# Reshaping a minibinder for a Chitinophagaceae thioredoxin family protein

The starting design is a small helical protein that rests mainly on its third and fourth helices. Its target is a thioredoxin family protein from Chitinophagaceae, or possibly one domain of it.

Target sequence: MYYDEYRRLIDAFLMVGKSTAKRESESLVEYSKLNVVRMNRLDKTTEIIPELRERISEISAPQTWLVLTEGWCGDAAQIVPVLNKIAELNSNIQLKFLLRDEHLELMNQYLTNGKSQSIPKLVVLDEHNNELFNWGPRPHALQELFYHMKANAMNNDSIKEEIHKWYAKDKTVSIQKDLLALLQDSL

Starting binder: MTPEERLRELARRTKDPEIRRLLEIAIGSGSTGQEKADALLKLLNRLDDPPDEDFHAMLIVAGRFMR

Here is the predicted structure of the unmutated complex.
Amino acid sequence: MYYDEYRRLIDAFLMVGKSTAKRESESLVEYSKLNVVRMNRLDKTTEIIPELRERISEISAPQTWLVLTEGWCGDAAQIVPVLNKIAELNSNIQLKFLLRDEHLELMNQYLTNGKSQSIPKLVVLDEHNNELFNWGPRPHALQELFYHMKANAMNNDSIKEEIHKWYAKDKTVSIQKDLLALLQDSL
Amino acid sequence: MTPEERLRELARRTKDPEIRRLLEIAIGSGSTGQEKADALLKLLNRLDDPPDEDFHAMLIVAGRFMR
């Protein structure tokens, strides 16, 4: 589905007291409500850095940017609007979304550290459906901080708050720099 | 400044009675966690382009009262 369809799907689930998750969970509904606010803000405020704008403008052949995501995922809410802003720069990029829980066989091909179904997961395909690269669930610097916090036995609520503060301070820059590096490594 | 301190400061300086009412619910000792979370979501939807510090303070405090 396209970005607008993905956003409308989330809104439709919330209107009936649900998240995109297959199972009912009040906490996932509340996270999804908060994530709509996050995504609305990022749609307005995200600015693509000049180096990434230039690299995106050089893409001359069709690409599919496929994202495994869920409306309740906090990292997805921080990343998906940025991917949409990037895709808007070049009509050769088709940005499409899949719900993780509806595509578990595909998710299992892109496990984080070979073991976790972590989202969001971006898979970038050329016009022949060959993988150019994949990326996720988080910017490299944040993923390192996450492992550090887990190694220090921080509780889950404290970890979630620190991740939010990290995104707020980073202002999408590390997401864009990670993607720029991957795009520059493509032939 | 803590997220709660920032919300108290916003409550003191706002001229909108509905924003003040919602902030008093969010930071009040008599409100349940659910009432605080609901008030903060209403604030986030009512405020038109708040400063980053106010926006993030509201999100952080709301997240603390989510189930």

The binder's Leu41, Leu44, Phe55 and Leu59 cover a patch around the target's Leu34 and Val37. Nearby, binder Asp49 and Asp52 pair with target Arg41, while binder His56, Ile60 and Arg64 meet the target helix bearing Glu161, His164 and Ala168.

All structures and effects described here come from computational predictions assessed at the interface, not from experiments. Each design mutates the template, meaning the best binder so far, and is compared with it.

## The patch around target Val37

Leu44Met + Asp49Glu + Asp52Tyr + Leu59Met is predicted to bind worse. Both methionines keep their predecessors' contacts, and Met59 adds target Arg38. However, Glu49 lies against target Lys44 instead of pairing with Arg41, and Tyr52 trades salt bridges to target Arg41 and Lys171 for packing and a hydrogen bond to the Ala168 backbone. The lost charge pairs may outweigh the gains, and the template stays.

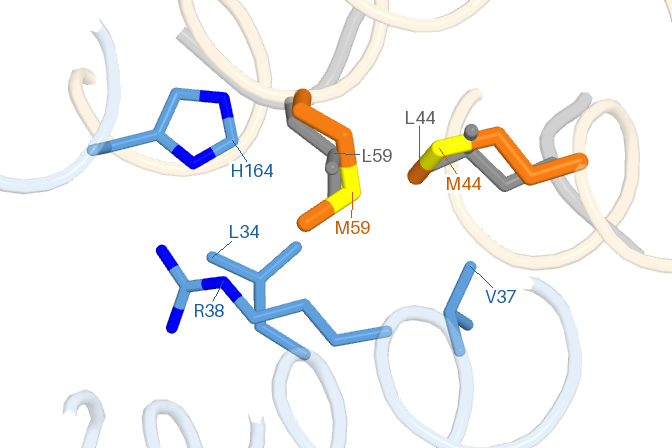
Leu59Met and Leu44Met beside target Leu34, Val37, Arg38 and His164, with old side chains gray, new ones orange and target residues blue. Dashes in these pictures mark polar contacts in a single prediction; the text counts only contacts that most of the models share.

With Phe55Glu, predicted affinity falls sharply. The helix 4 phenylalanine lies against target Val37 and Arg41, whereas the mutant has no reliable placement. Glutamate might seem a natural partner for arginine, but it probably cannot replace the ring's nonpolar cover over the valine.

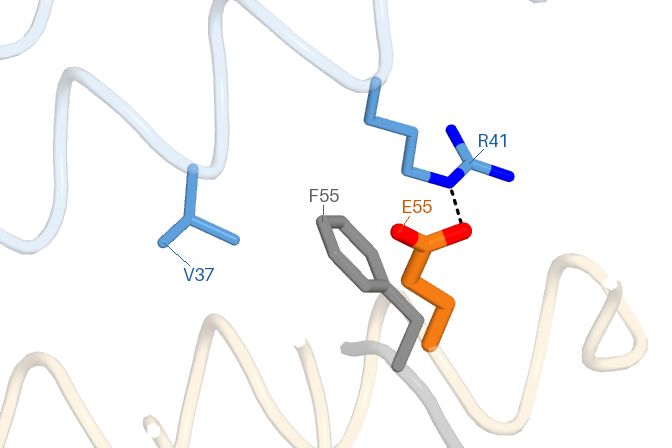
Phe55Glu with target Val37 and Arg41.

Leu41Phe + Pro50Asn + Met66Ile + Arg67Ala ranks far worse. In the template, binder Leu41 contacts target Lys33 and Leu34, Met66 contacts Glu30 and Leu34, and Pro50 makes a backbone hydrogen bond to Arg41; the terminal Arg67 only grazes the target. Reshaping both side chains around target Leu34 could spoil the fit, but the binding mode is too uncertain to tell.

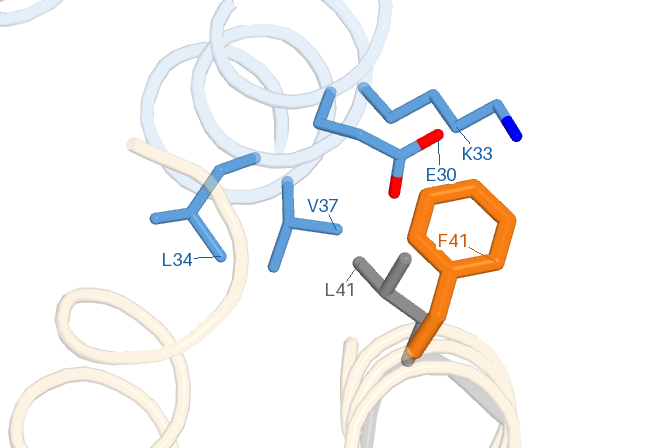
Leu41Phe laid onto the template's pose, near target Glu30, Lys33, Leu34 and Val37.

Ala26Leu is predicted to bind worse. This helix 2 alanine has no consistent contact with the target, and the mutant's position on the target is uncertain. Interface contacts do not explain the result, though a larger side chain might disturb the binder's own packing.

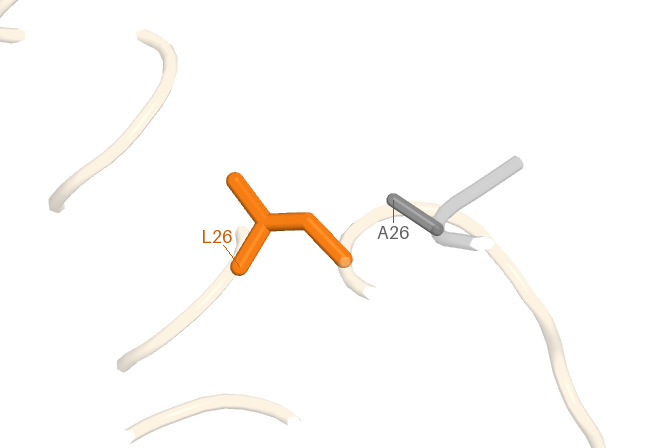
Ala26Leu, with no target residue close enough to draw.

## Helix 4 and its polar neighbors

Asp38Ala + Pro50Val + His56Glu + Met66Gln is predicted to bind better and becomes the template. Alanine removes a helix 3 negative charge that sat near target Glu30. Where His56 hydrogen-bonded to target His164, Glu56 forms a salt bridge with Arg38 and a hydrogen bond with Gln78, while packing against His164 and Ala168. Val50 preserves the backbone bond to target Arg41, and Gln66 contacts Glu30 but no longer Leu34.

Elsewhere, binder Glu53 gains target Ala168 and Lys169, and Leu59 gains Val37, while binder Leu41 loses its packing and Asp49 its salt bridge. Better charge matching is a plausible cause of the gain, though no single mutation can take the credit.

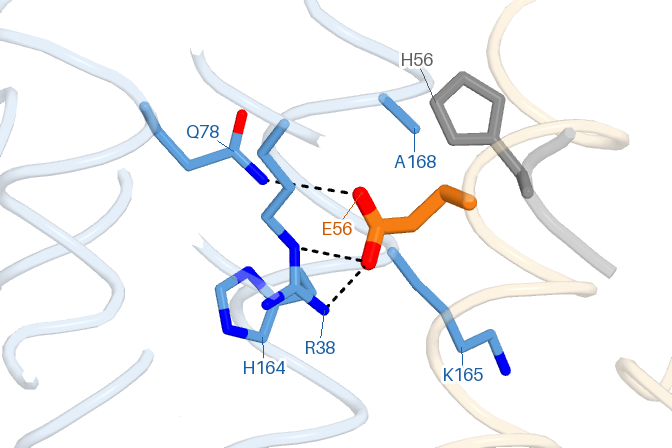
His56Glu among target Arg38, Gln78, His164, Lys165 and Ala168.

Predicted affinity falls steeply with Asp52Met + Glu56Thr + Leu59Met + Ile60Tyr, which yields no dependable complex. It removes the acids that pair with target Arg41, Lys171 and Arg38. It also puts a bulky ring where Ile60 fits against target Glu161, His164 and Lys165. Either lost salt bridges or crowding could be responsible.

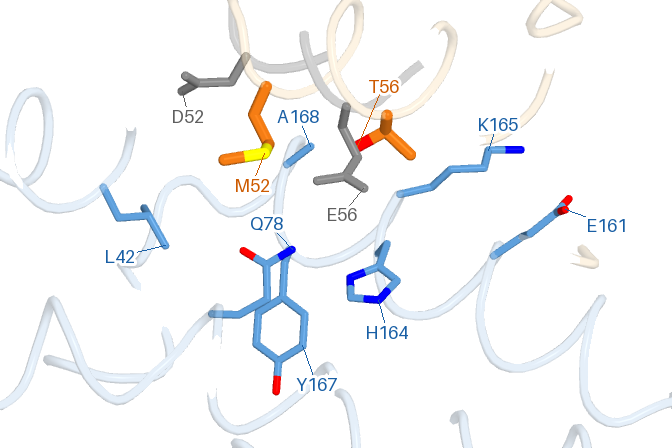
Glu56Thr and Asp52Met laid onto the template's pose, with target Leu42, Gln78, Glu161, His164, Lys165, Tyr167 and Ala168.

Phe55Tyr + Glu56Phe + Gly63Trp + Gln66Asn ranks far worse, and its docking is unresolved. Phenylalanine cannot reproduce the polar bonds of Glu56, and tryptophan adds considerable bulk where Gly63 just brushes target Leu34. With these changes and a shorter side chain facing target Glu30, the design says little about tyrosine at position 55 alone.

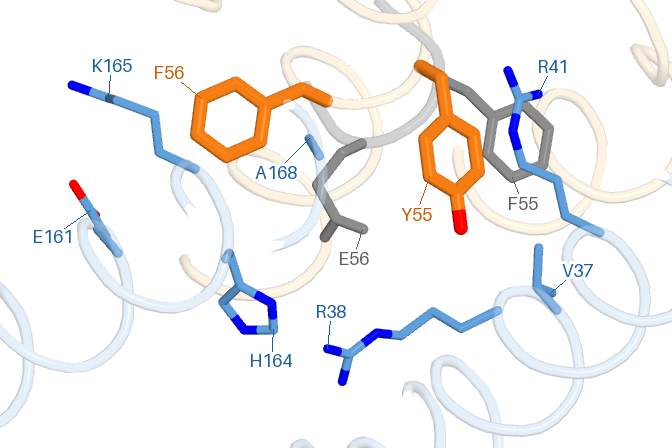
Glu56Phe and Phe55Tyr with target Val37, Arg38, Arg41, Glu161, His164, Lys165 and Ala168.

Asp48Asn + Val50Tyr + Phe55Thr + Ile60Asp is predicted to bind much worse. Besides altering the loop beside target Arg41, it takes the ring away from Val37 and replaces the packing of Ile60 with an acid near target Glu161. No convincing arrangement emerges, perhaps because helix 4 loses two nonpolar supports at once.

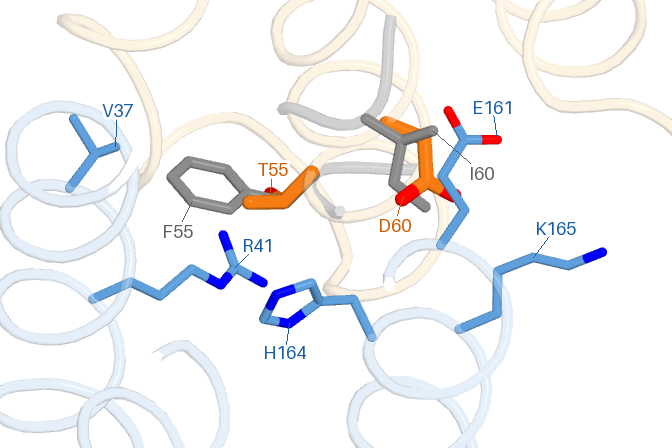
Ile60Asp and Phe55Thr laid onto the template's pose, with target Val37, Arg41, Glu161, His164 and Lys165.

Phe55Asp also ranks far worse, with no trustworthy placement. Like glutamate, aspartate substitutes a charge for the flat surface that meets target Val37 and Arg41. Together, the two single mutations suggest that this position needs nonpolar packing more than a charge partner for the arginine.

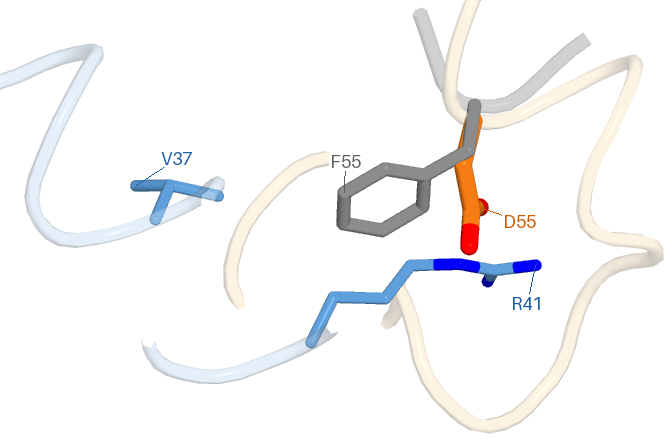
Phe55Asp laid onto the template's pose, beside target Val37 and Arg41.

## Helix 3, its adjoining loop and the surrounding contacts

With Leu44Ala, predicted affinity rises sharply, and this design becomes the template. The leucine packed against target Val37, which the alanine hardly reaches. Binder Asn45 now meets that valine, Leu47 makes a backbone hydrogen bond to target Arg41, and Asp52 gains target Ala168, although Leu59 loses Leu34. The smaller side chain seems to let the helix and loop settle into a better fit, so a side chain that touches the target may still be in the way.

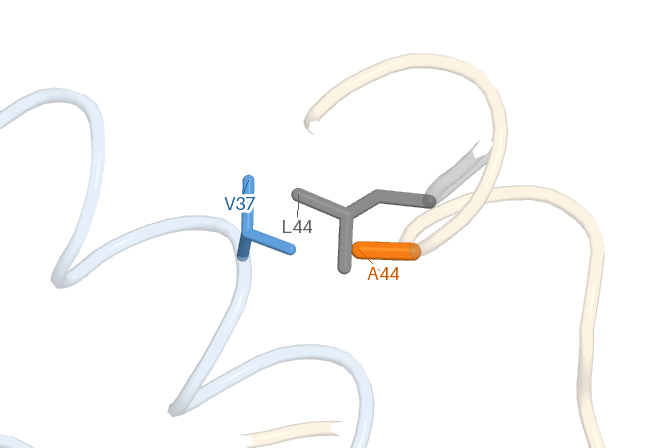
Leu44Ala beside target Val37.

Pro3Val + Leu47Val + Phe55Glu + Arg64Leu is predicted to bind far worse and cannot be placed with confidence. In this template, binder Pro3 touches target Lys165, Leu47 bonds to Arg41 through its backbone, and Arg64 pairs with Glu161, which leucine cannot do. Phe55Glu, already very costly alone in the starting design, may be enough to explain the drop.

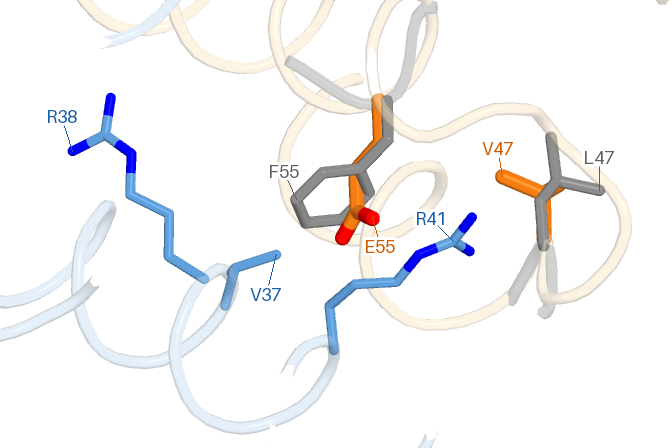
Phe55Glu and Leu47Val with target Val37, Arg38 and Arg41.

Leu41Lys + Asn45Leu + Glu53Lys + Gln66Asn ranks much worse, leaving the binding mode unclear. It brings a charge near target Leu34 and Val37 and changes the newly formed Asn45 contact. It also turns an acid beside target Lys169 into a base and shortens Gln66, which now hydrogen-bonds to target Glu30. Added positive charge probably suits this largely basic surface poorly, though the effects cannot be separated.

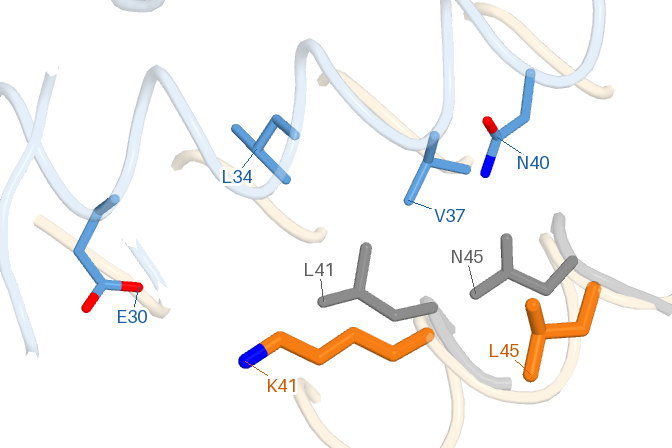
Leu41Lys and Asn45Leu laid onto the template's pose, with target Glu30, Leu34, Val37 and Asn40.

For Glu24Arg + Val50Asp + Ile60Trp + Arg64Glu, predicted affinity falls a long way, and no firm orientation is found. Binder Glu24 has no lasting target contact, and Val50 bonds through its backbone. The likelier trouble is at target Glu161, where Glu64 would replace attraction with repulsion and tryptophan could overfill the space held by Ile60.

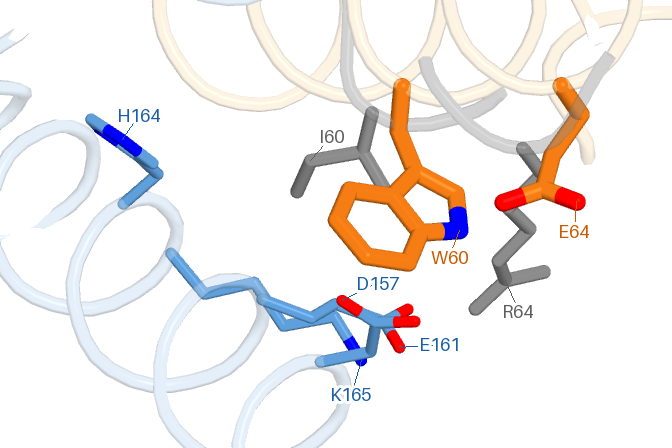
Ile60Trp and Arg64Glu with target Asp157, Glu161, His164 and Lys165.

Asp48Trp + Glu56Gln + Leu59His + Gln66Lys is predicted to bind much worse. It removes the acids that pair with target Lys44 and Arg38, and puts a polar ring where Leu59 covers Val37. Lys66 could in principle pair with target Glu30, but the modelled complex is too uncertain to show any such compensation.

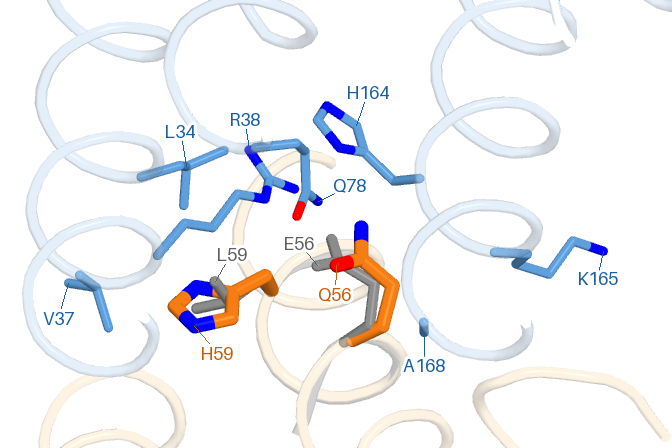
Glu56Gln and Leu59His laid onto the template's pose, with target Leu34, Val37, Arg38, Gln78, His164, Lys165 and Ala168.

Leu40Met ranks far worse. Neither side chain at this helix 3 position makes a persistent contact with the target, so the contacts offer no explanation. An indirect effect on the binder's fold is possible.

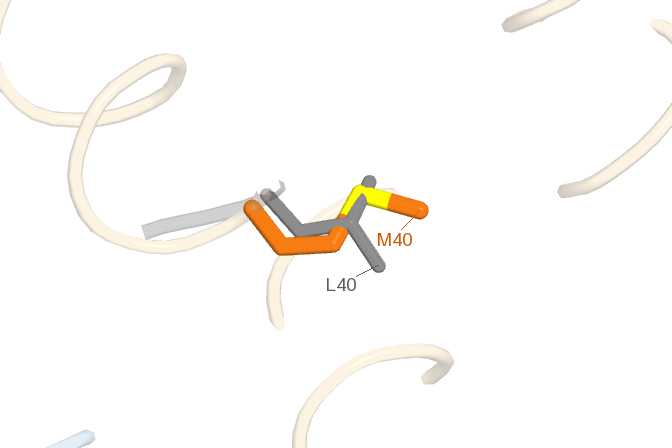
Leu40Met, with no target residue near enough to show.

## The interface as a whole

The best design carries Asp38Ala + Leu44Ala + Pro50Val + His56Glu + Met66Gln. It is predicted to bind far better than the starting design, with a confidently modelled interface.

Best binder: MTPEERLRELARRTKDPEIRRLLEIAIGSGSTGQEKAAALLKLANRLDDVPDEDFEAMLIVAGRFQR

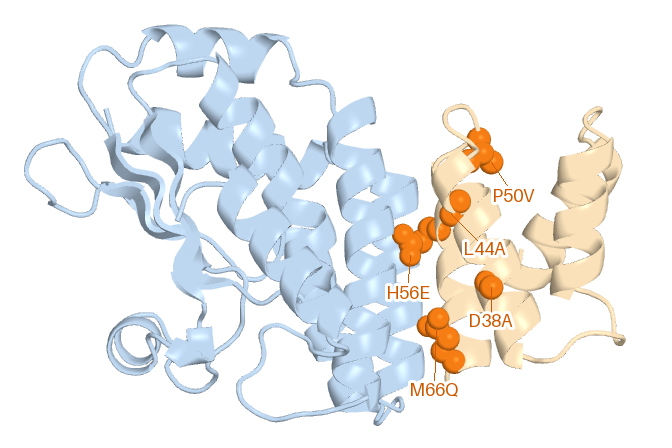
The whole final complex, with the target pale blue, the binder pale orange and side chains that differ from the start as orange spheres.

The predictions favor nonpolar cover over target Val37 and the neighboring arginines, supplied by binder Phe55 and Leu59, with Ile60 against target Glu161 and Lys165. They favor a small side chain at binder position 44, alongside backbone hydrogen bonds from loop positions 47 and 50 to target Arg41.

Around this core, the favored design matches charges. Binder Asp48 pairs with target Lys44, Asp52 with Arg41 and Lys171, and Glu56 with Arg38. Binder Arg64 and Arg67 meet the acidic patch of target Glu161 and Asp157, and neutral Ala38 and Gln66 avoid repelling target Glu30.

The clearest thing to avoid is an acid in place of Phe55. Lost salt bridges and bulky rings at positions 56, 60 and 63 also look unfavorable, though that evidence comes only from combined mutations. Even positions without steady target contacts need care, since the predictions prefer the original Ala26 and Leu40 to the replacements tried.